# Shaping a minibinder against a phage tail tube protein

Our target is a phage tail tube protein from Chitinibacteraceae.

Target sequence: MAAERLAGTCFIKVNGQLLSIKGGLEAPLSDTKREPLLDSSGVAGFKETPVAPYVKVTALFKKDFPMDTVTNATDMSIQAEFANGKIYTLGDGWLANEAPAKGEEGEIELEFNGMRGNWQ

Starting minibinder: SFAYLFNKYFPVKNEEDVKFFDRVIEIIEKIAKAKESEIEKLLKELEKLVKKKGMKFRVKRGKNIIIVYLDGMSFAAILREGGKHRIVYVQ

Here is the predicted structure of the unmutated complex.
Amino acid sequence: MAAERLAGTCFIKVNGQLLSIKGGLEAPLSDTKREPLLDSSGVAGFKETPVAPYVKVTALFKKDFPMDTVTNATDMSIQAEFANGKIYTLGDGWLANEAPAKGEEGEIELEFNGMRGNWQ
Amino acid sequence: SFAYLFNKYFPVKNEEDVKFFDRVIEIIEKIAKAKESEIEKLLKELEKLVKKKGMKFRVKRGKNIIIVYLDGMSFAAILREGGKHRIVYVQ
Repeated sequence: MAAERLAGTCFIKVNGQLLSIKGGLEAPLSDTKREPLLDSSGVAGFKETPVAPYVKVTALFKKDFPMDTVTNATDMSIQAEFANGKIYTLGDGWLANEAPAKGEEGEIELEFNGMRGNWQ
Repeated sequence: SFAYLFNKYFPVKNEEDVKFFDRVIEIIEKIAKAKESEIEKLLKELEKLVKKKGMKFRVKRGKNIIIVYLDGMSFAAILREGGKHRIVYVQ
């Protein structure tokens, strides 16, 4: 394991490039949100609404950080591998937050959305 | 209203907020269905609405996608390809 994989066995790739991460890797269990529907007699069912798949992570802001791709691409391929070996893949991704670089702390918080997301 | 389904990034606090997000969504639906020649006019209309609310507005365009940012956070992505469209909203 290379030194830049500081979150133990978790890692993330953006367009095949491994990012150095601090931690905070997160991905959704589902691509929809369910809310109960109620009527005068109780729960009548549920409502599903589509939500954008996402990947959140805190990355180290190193000199080799792929700034242009991360901030400007609208079609990123993002692969997130969690410590338990599960892999979440985000297709046609873009940076959702306009997070500034945290120069004094050497890290940058990233939230990606994409058109497709799935667990392998 | 679809706006009531968004999380902390796009809070809806009152009826004025509901009307605002409903109008934003209406324009986004127009952009999704519009001819290419009409998109810039609709984006300008959306920008005016968003800035009047006091929010920052940005757009990123790829080959077949338009991504709308409100206050620095992605709100919606509009996929337009081959006469078809799809809109995805951020939670």

Every structure and binding effect you will meet here is a prediction, and none has been measured.

## 1. Val88Leu

We begin with Val88Leu in the binder's fourth strand. The starting design has no reliable placement on the target, so we cannot say what the valine touches.

The modeled complex suggests that this replacement tightens binding, and the variant becomes the current lead. Leu88 rests against the target's Pro50, Ala52 and Met115. Leucine reaches farther than valine, which probably lets it fill this nonpolar patch.

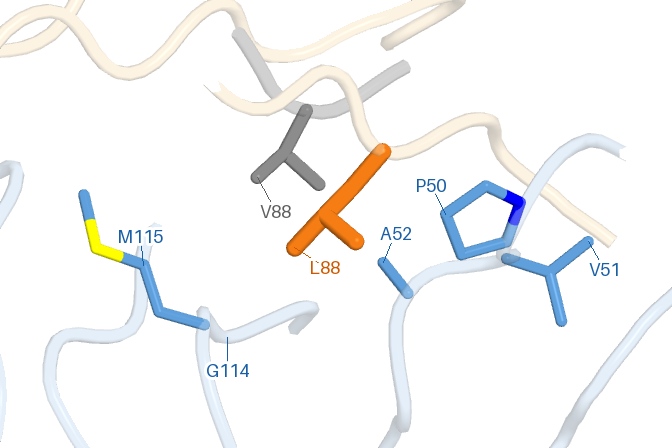
Val88Leu near target Pro50, Ala52 and Met115, with the old side chain in gray, the new one in orange and target residues in blue. Each close-up shows one of several predicted models, with close polar atoms joined by dashes; the text counts only contacts that most of the models share.

## 2. Asp22Ser, Ala77Glu and Leu79Lys

Asp22, in the binder's second helix, has no consistent partner. In the third strand, Ala77 lies against the target's Trp94, and Leu79 against its Met115.

Carrying these replacements, the predicted complex appears far less stable than the current lead. It loses any dependable arrangement. Putting charges against nonpolar side chains is a likely cause, since charged groups are costly to pull out of water, but we cannot separate the three changes.

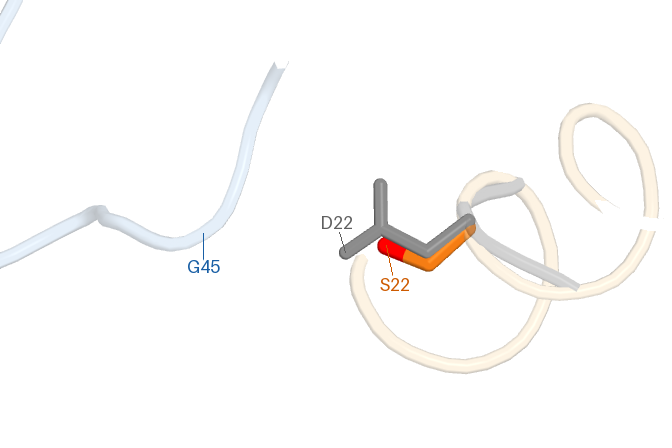
Asp22Ser and target Gly45, with the variant overlaid on the earlier design's pose.

## 3. Arg58Tyr, Gly62Leu and Ser74Asn

In the binder's first strand, Arg58 forms a salt bridge with target Glu98, and Gly62 grazes target Thr74. The binder's Ser74, in the third strand, hydrogen-bonds to target Trp94 and sits against Ala96, backbone bonded to backbone.

Placed in the current lead, these replacements shift predicted binding very unfavorably. No clear docking remains. We have removed a charge pair and enlarged two small residues, and any of that could be responsible.

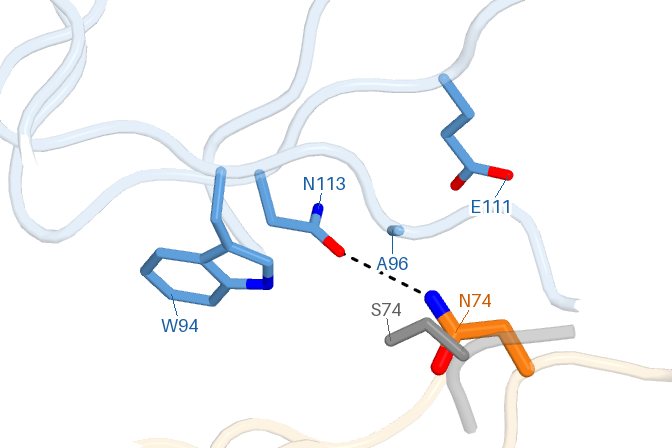
Ser74Asn with target Trp94, Ala96, Glu111 and Asn113.

## 4. Ser74Asp

Now take Ser74 alone, the binder's link to target Trp94 and Ala96, and make it aspartate.

The model suggests that binding loosens greatly, and the binder's position becomes uncertain. Aspartate, like the asparagine before it, is larger than serine and lacks its hydroxyl. I infer that a small hydrogen-bonding side chain suits this spot where the backbones meet.

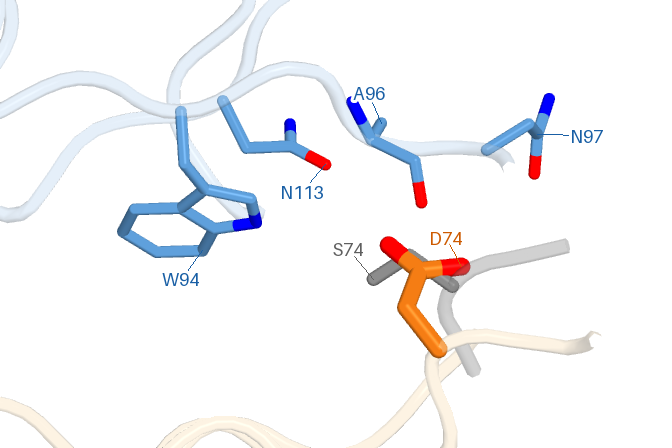
Ser74Asp with target Trp94, Ala96, Asn97 and Asn113.

## 5. Ala77Ile

We return to the binder's Ala77, whose methyl group meets target Trp94, and try isoleucine.

With Ala77Ile, the modeled complex appears much less stable than the current lead, and has no settled geometry. Notice that isoleucine is nonpolar, so charge cannot explain this. Both it and the earlier glutamate outsize alanine, suggesting there is little room beside the tryptophan ring.

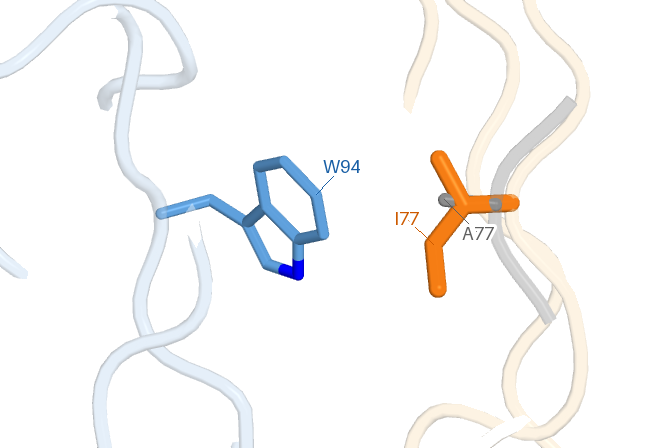
Ala77Ile beside target Trp94.

## 6. Gly62Lys

The binder's Gly62 only brushes target Thr74. This variant gives it a long, positively charged side chain.

Gly62Lys moves predicted binding sharply in the unfavorable direction, leaving no trustworthy placement. So faint a contact hardly explains that. Perhaps the site needs glycine's small size or backbone freedom, which would also fit the variant containing leucine here.

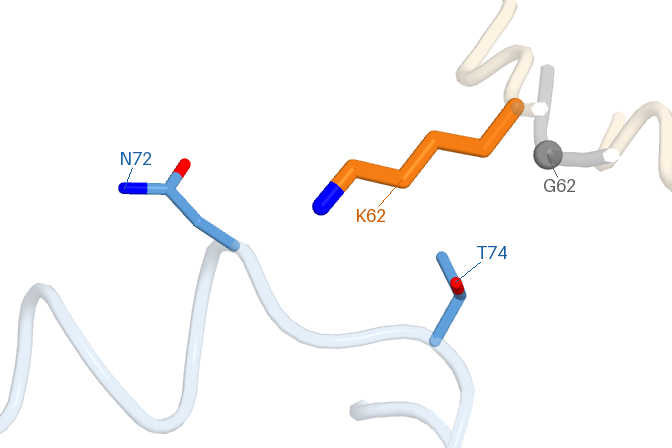
Gly62Lys near target Asn72 and Thr74.

## 7. Ile67Leu

In the binder's second strand, Ile67 leans on target Thr74 and Trp94. Leucine has the same size but branches differently.

The modeled complex suggests essentially no change in binding, and we keep the current lead. Leu67 holds the same partners. Elsewhere, binder Arg58 gains packing against target Glu98, and binder Ile65 against Thr74, while binder Arg86 loses its hydrogen bond to the Met115 backbone. Either nonpolar shape seems to serve.

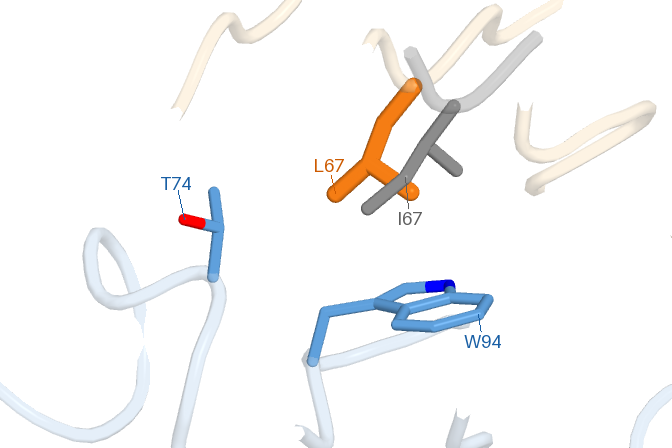
Ile67Leu with target Thr74 and Trp94.

## 8. Gln91Asn

The binder ends in Gln91, which lies against target Val51 and Tyr54. Asparagine keeps the amide on a chain one carbon shorter.

Carrying Gln91Asn, the predicted complex appears less stable than the current lead, and its arrangement is no longer well defined. The shorter side chain may struggle to reach that surface.

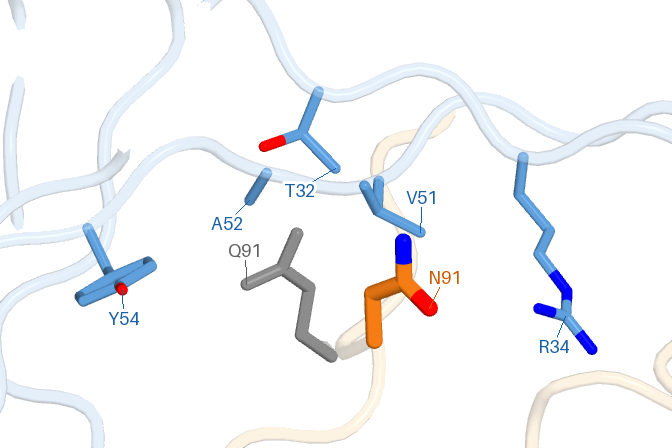
Gln91Asn near target Val51 and Tyr54, with the variant overlaid on the earlier design's pose.

## 9. Tyr4Phe, Lys60Tyr and Tyr69Phe

Tyr4, in the binder's first helix, makes no lasting contact. Lys60, in the first strand, hydrogen-bonds to the target's Thr71 backbone and touches Thr74. Tyr69, in the second, hydrogen-bonds to the target's Leu95 backbone and covers Ala96 and Glu98.

Together, these replacements shift predicted binding strongly for the worse. The binder cannot be placed with confidence. Trading a flexible lysine for a bulky ring may disrupt its backbone contact, but two hydroxyls disappear as well, so the cause stays open.

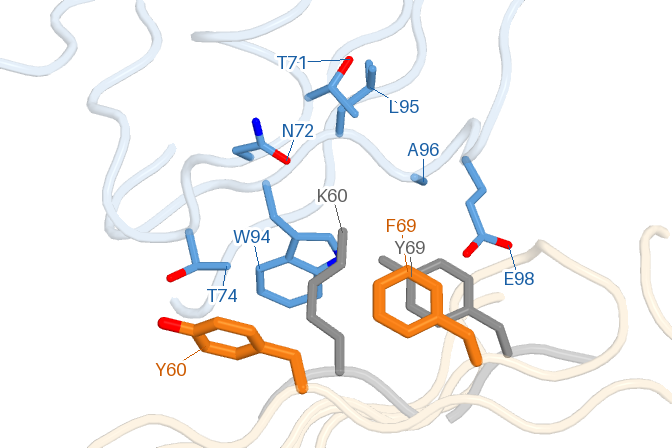
Tyr69Phe and Lys60Tyr with target Thr71, Thr74, Leu95, Ala96 and Glu98.

## 10. Tyr4Phe, Tyr9Phe and Arg86Gln

Binder Tyr4, again, has no regular partner. Tyr9, in a loop, hydrogen-bonds to target Lys56 and Glu111 and lies against the latter. Arg86, in the fourth strand, hydrogen-bonds to the target's Met115 backbone.

The model suggests much looser binding, with no reliable docking. Losing the polar contacts of Tyr9 or Arg86 could matter, as could an effect of Tyr4Phe on the binder's own fold.

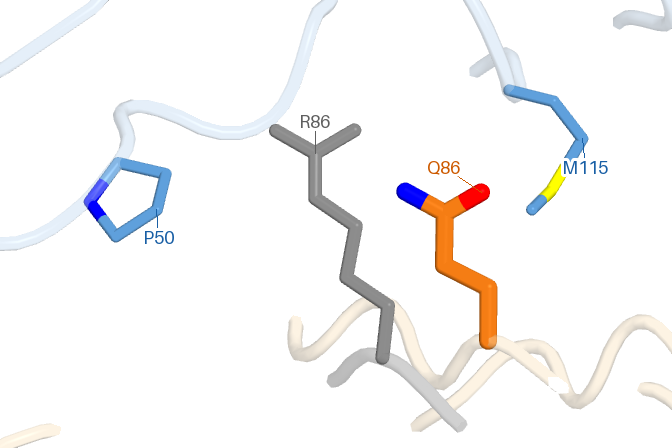
Arg86Gln near target Pro50 and Met115.

## 11. Tyr69Phe, His85Tyr and Val90Ser

Recall that binder Tyr69 bonds to the target's Leu95 backbone and covers Ala96 and Glu98. His85, in the fourth strand, has no steady partner, and Val90, near the chain's end, just skims target Asn113.

With these replacements, the predicted complex appears far more stable than the current lead, so all three go forward. Phe69 gives up the hydrogen bond but keeps its packing. Tyr85 settles against target Leu38, Asp39 and Ser40, pairs backbones with Leu38, and hydrogen-bonds to the Gly42 backbone. Ser90 hydrogen-bonds to Asn113.

Elsewhere, binder Ser1 gains a hydrogen bond to target Thr49 and binder Lys8 a salt bridge to Glu111, while binder Tyr9 stops packing against that glutamate. The new contacts plausibly outweigh the losses, though no single replacement can claim the credit.

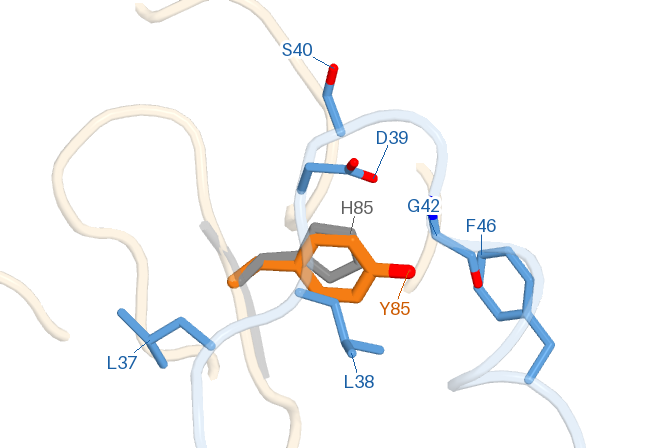
His85Tyr with target Leu38, Asp39, Ser40 and Gly42, the earlier binder overlaid on the variant's pose.

## 12. Gln91Asn

We try Gln91Asn in this new setting, where the binder's glutamine only lightly touches target Val51, Tyr54 and Glu111.

The replacement shifts predicted binding unfavorably. Asn91 contacts Val51 alone, and the binder's Ser1 and Lys8 lose their links to target Thr49 and Glu111. Once more, reach seems to matter here.

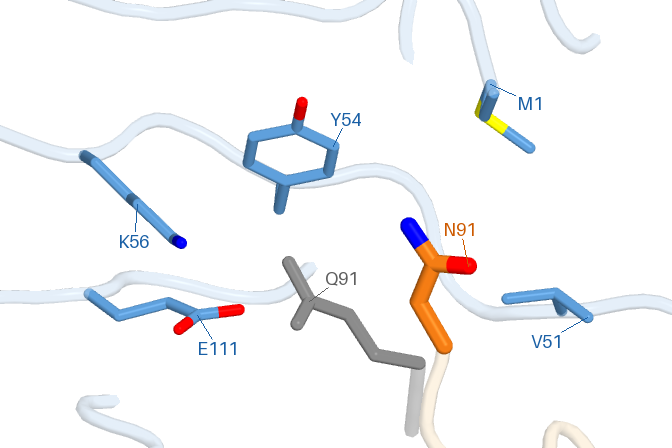
Gln91Asn with target Val51, Tyr54, Lys56 and Glu111.

## 13. Tyr9Phe

Binder Tyr9 now hydrogen-bonds to target Glu111. Phenylalanine removes just the hydroxyl.

The modeled complex suggests that binding stays about the same, and the current lead stands. Phe9 lies against Glu111 instead, while a backbone hydrogen bond between binder Gly83 and target Ser40 disappears. In this setting, the ring's contact may make up for the hydroxyl.

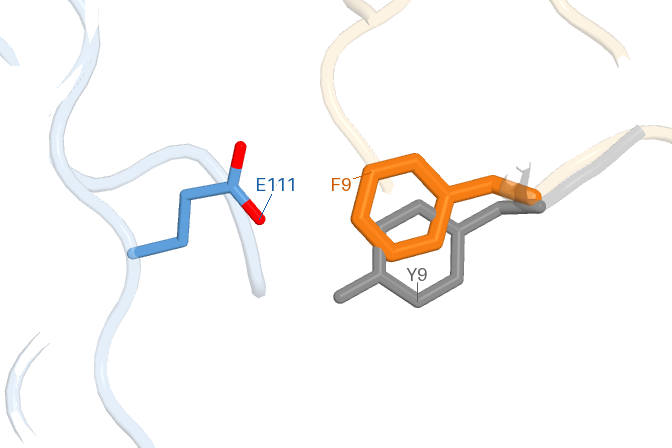
Tyr9Phe beside target Glu111, the earlier binder overlaid on the variant's pose.

## 14. Ala3His, Met73Leu and Gln91Gly

Ala3, in the binder's first helix, touches target Thr49. Met73, in the third strand, rests on target Asn97, and Gln91 skims Val51, Tyr54 and Glu111.

Carrying these replacements, the modeled complex appears less stable than the current lead. Leu73 keeps Asn97, but His3 has no consistent contact and Gly91 only grazes Val51. The binder's Ser1, Lys8 and Arg58 also lose their bonds to target Thr49, Glu111 and Glu98, respectively. Weakened contacts at both ends of the chain may contribute, though we cannot apportion the effect.

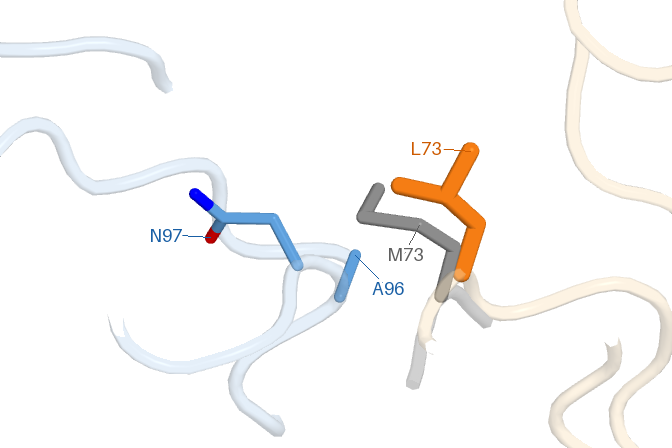
Met73Leu with target Ala96 and Asn97.

## 15. Gln91Arg

Here the binder's Gln91, with its light touch on target Val51, Tyr54 and Glu111, becomes arginine.

Placed in the current lead, Gln91Arg shifts predicted binding favorably, and we carry it forward. Arg91 forms salt bridges with target Glu26 and Glu111 and lies against Tyr54. The binder repositions: its Tyr9 regains packing with Glu111, while its Ser1, Lys8 and Gly83 lose their bonds to target Thr49, Glu111 and Ser40. A long side chain that reaches the glutamates probably outweighs those losses and the repulsion from the target's nearby Lys56.

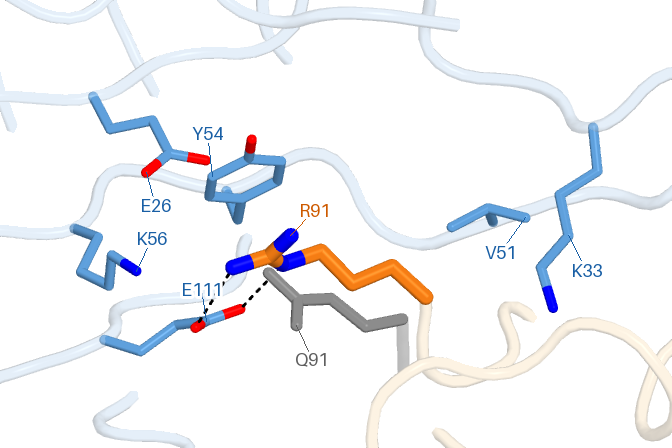
Gln91Arg with target Glu26, Tyr54, Lys56 and Glu111.

## 16. Ile65Val, Ile67Val and Arg91Gln

In the binder's second strand, Ile65 touches target Trp94 and Met115, and Ile67 touches Thr74 and Trp94. Arg91 pairs with target Glu26 and Glu111 beside Tyr54.

The modeled complex suggests that these replacements loosen binding, so we leave them behind. Val65 keeps only Met115, Val67 only Trp94, and Gln91 merely brushes Val51 and Ala52. The binder moves, bringing its Lys84 against target Leu37 and Leu38 and pairing its Tyr85 backbone with Leu38. That apparently cannot offset the thinner packing and lost salt bridges.

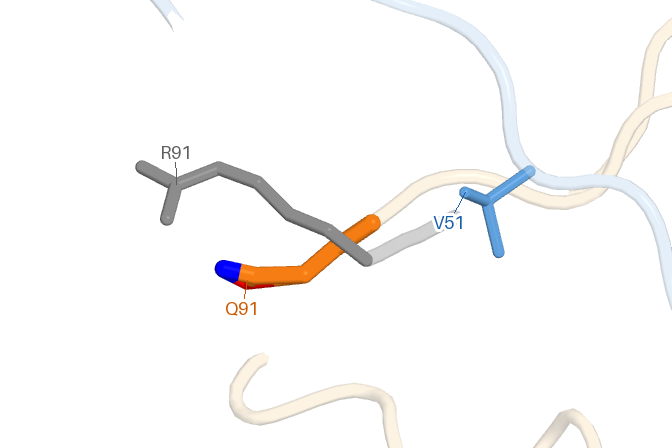
Arg91Gln near target Val51, the earlier binder overlaid on the variant's pose.

## What this target wants

The best design is variant 15, carrying Tyr69Phe, His85Tyr, Val88Leu, Val90Ser and Gln91Arg. It has a confidently modeled interface and is predicted to bind far better than the start.

Final sequence: SFAYLFNKYFPVKNEEDVKFFDRVIEIIEKIAKAKESEIEKLLKELEKLVKKKGMKFRVKRGKNIIIVFLDGMSFAAILREGGKYRILYSR

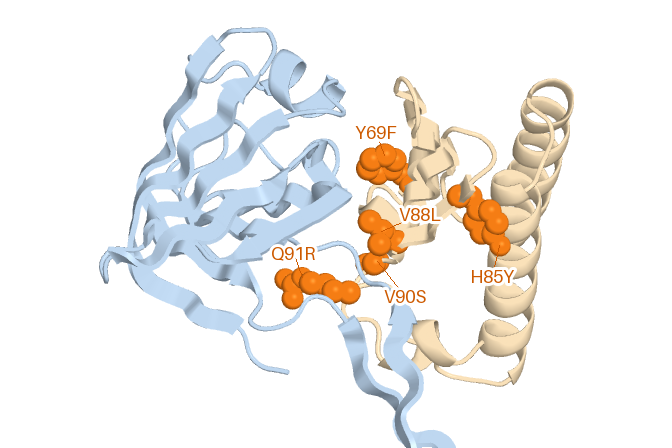
The whole final complex, with the target in pale blue, the binder in pale orange and side chains that differ from the start as orange spheres.

The predictions favor nonpolar side chains of well-matched size. Binder Leu88 covers target Pro50, Ala52 and Met115. Around target Trp94 and Met115, the binder offers Ile65, isoleucine or leucine at 67, a small Ala77, and Leu79. Its Phe69 covers target Ala96 and Glu98.

Backbone hydrogen bonds frame this packing, joining binder Gly72 and Ser74 to target Glu98 and Ala96, and binder Tyr89 to Pro50 and Ala52. The binder's Lys60 and Arg86 also bond to target backbone. For the target's Glu26 and Glu111, the predictions favor a long, positive side chain at binder position 91, with either tyrosine or phenylalanine tolerated at 9. Binder Tyr85 and Ser90 arrived with a large predicted gain, but neither is among the final model's main contacts, so their separate value is uncertain.

The predictions argue against enlarging the binder's Gly62, Ser74 or Ala77, against shortening its residue 91 and, more tentatively, against placing charges on the target's Trp94 and Met115.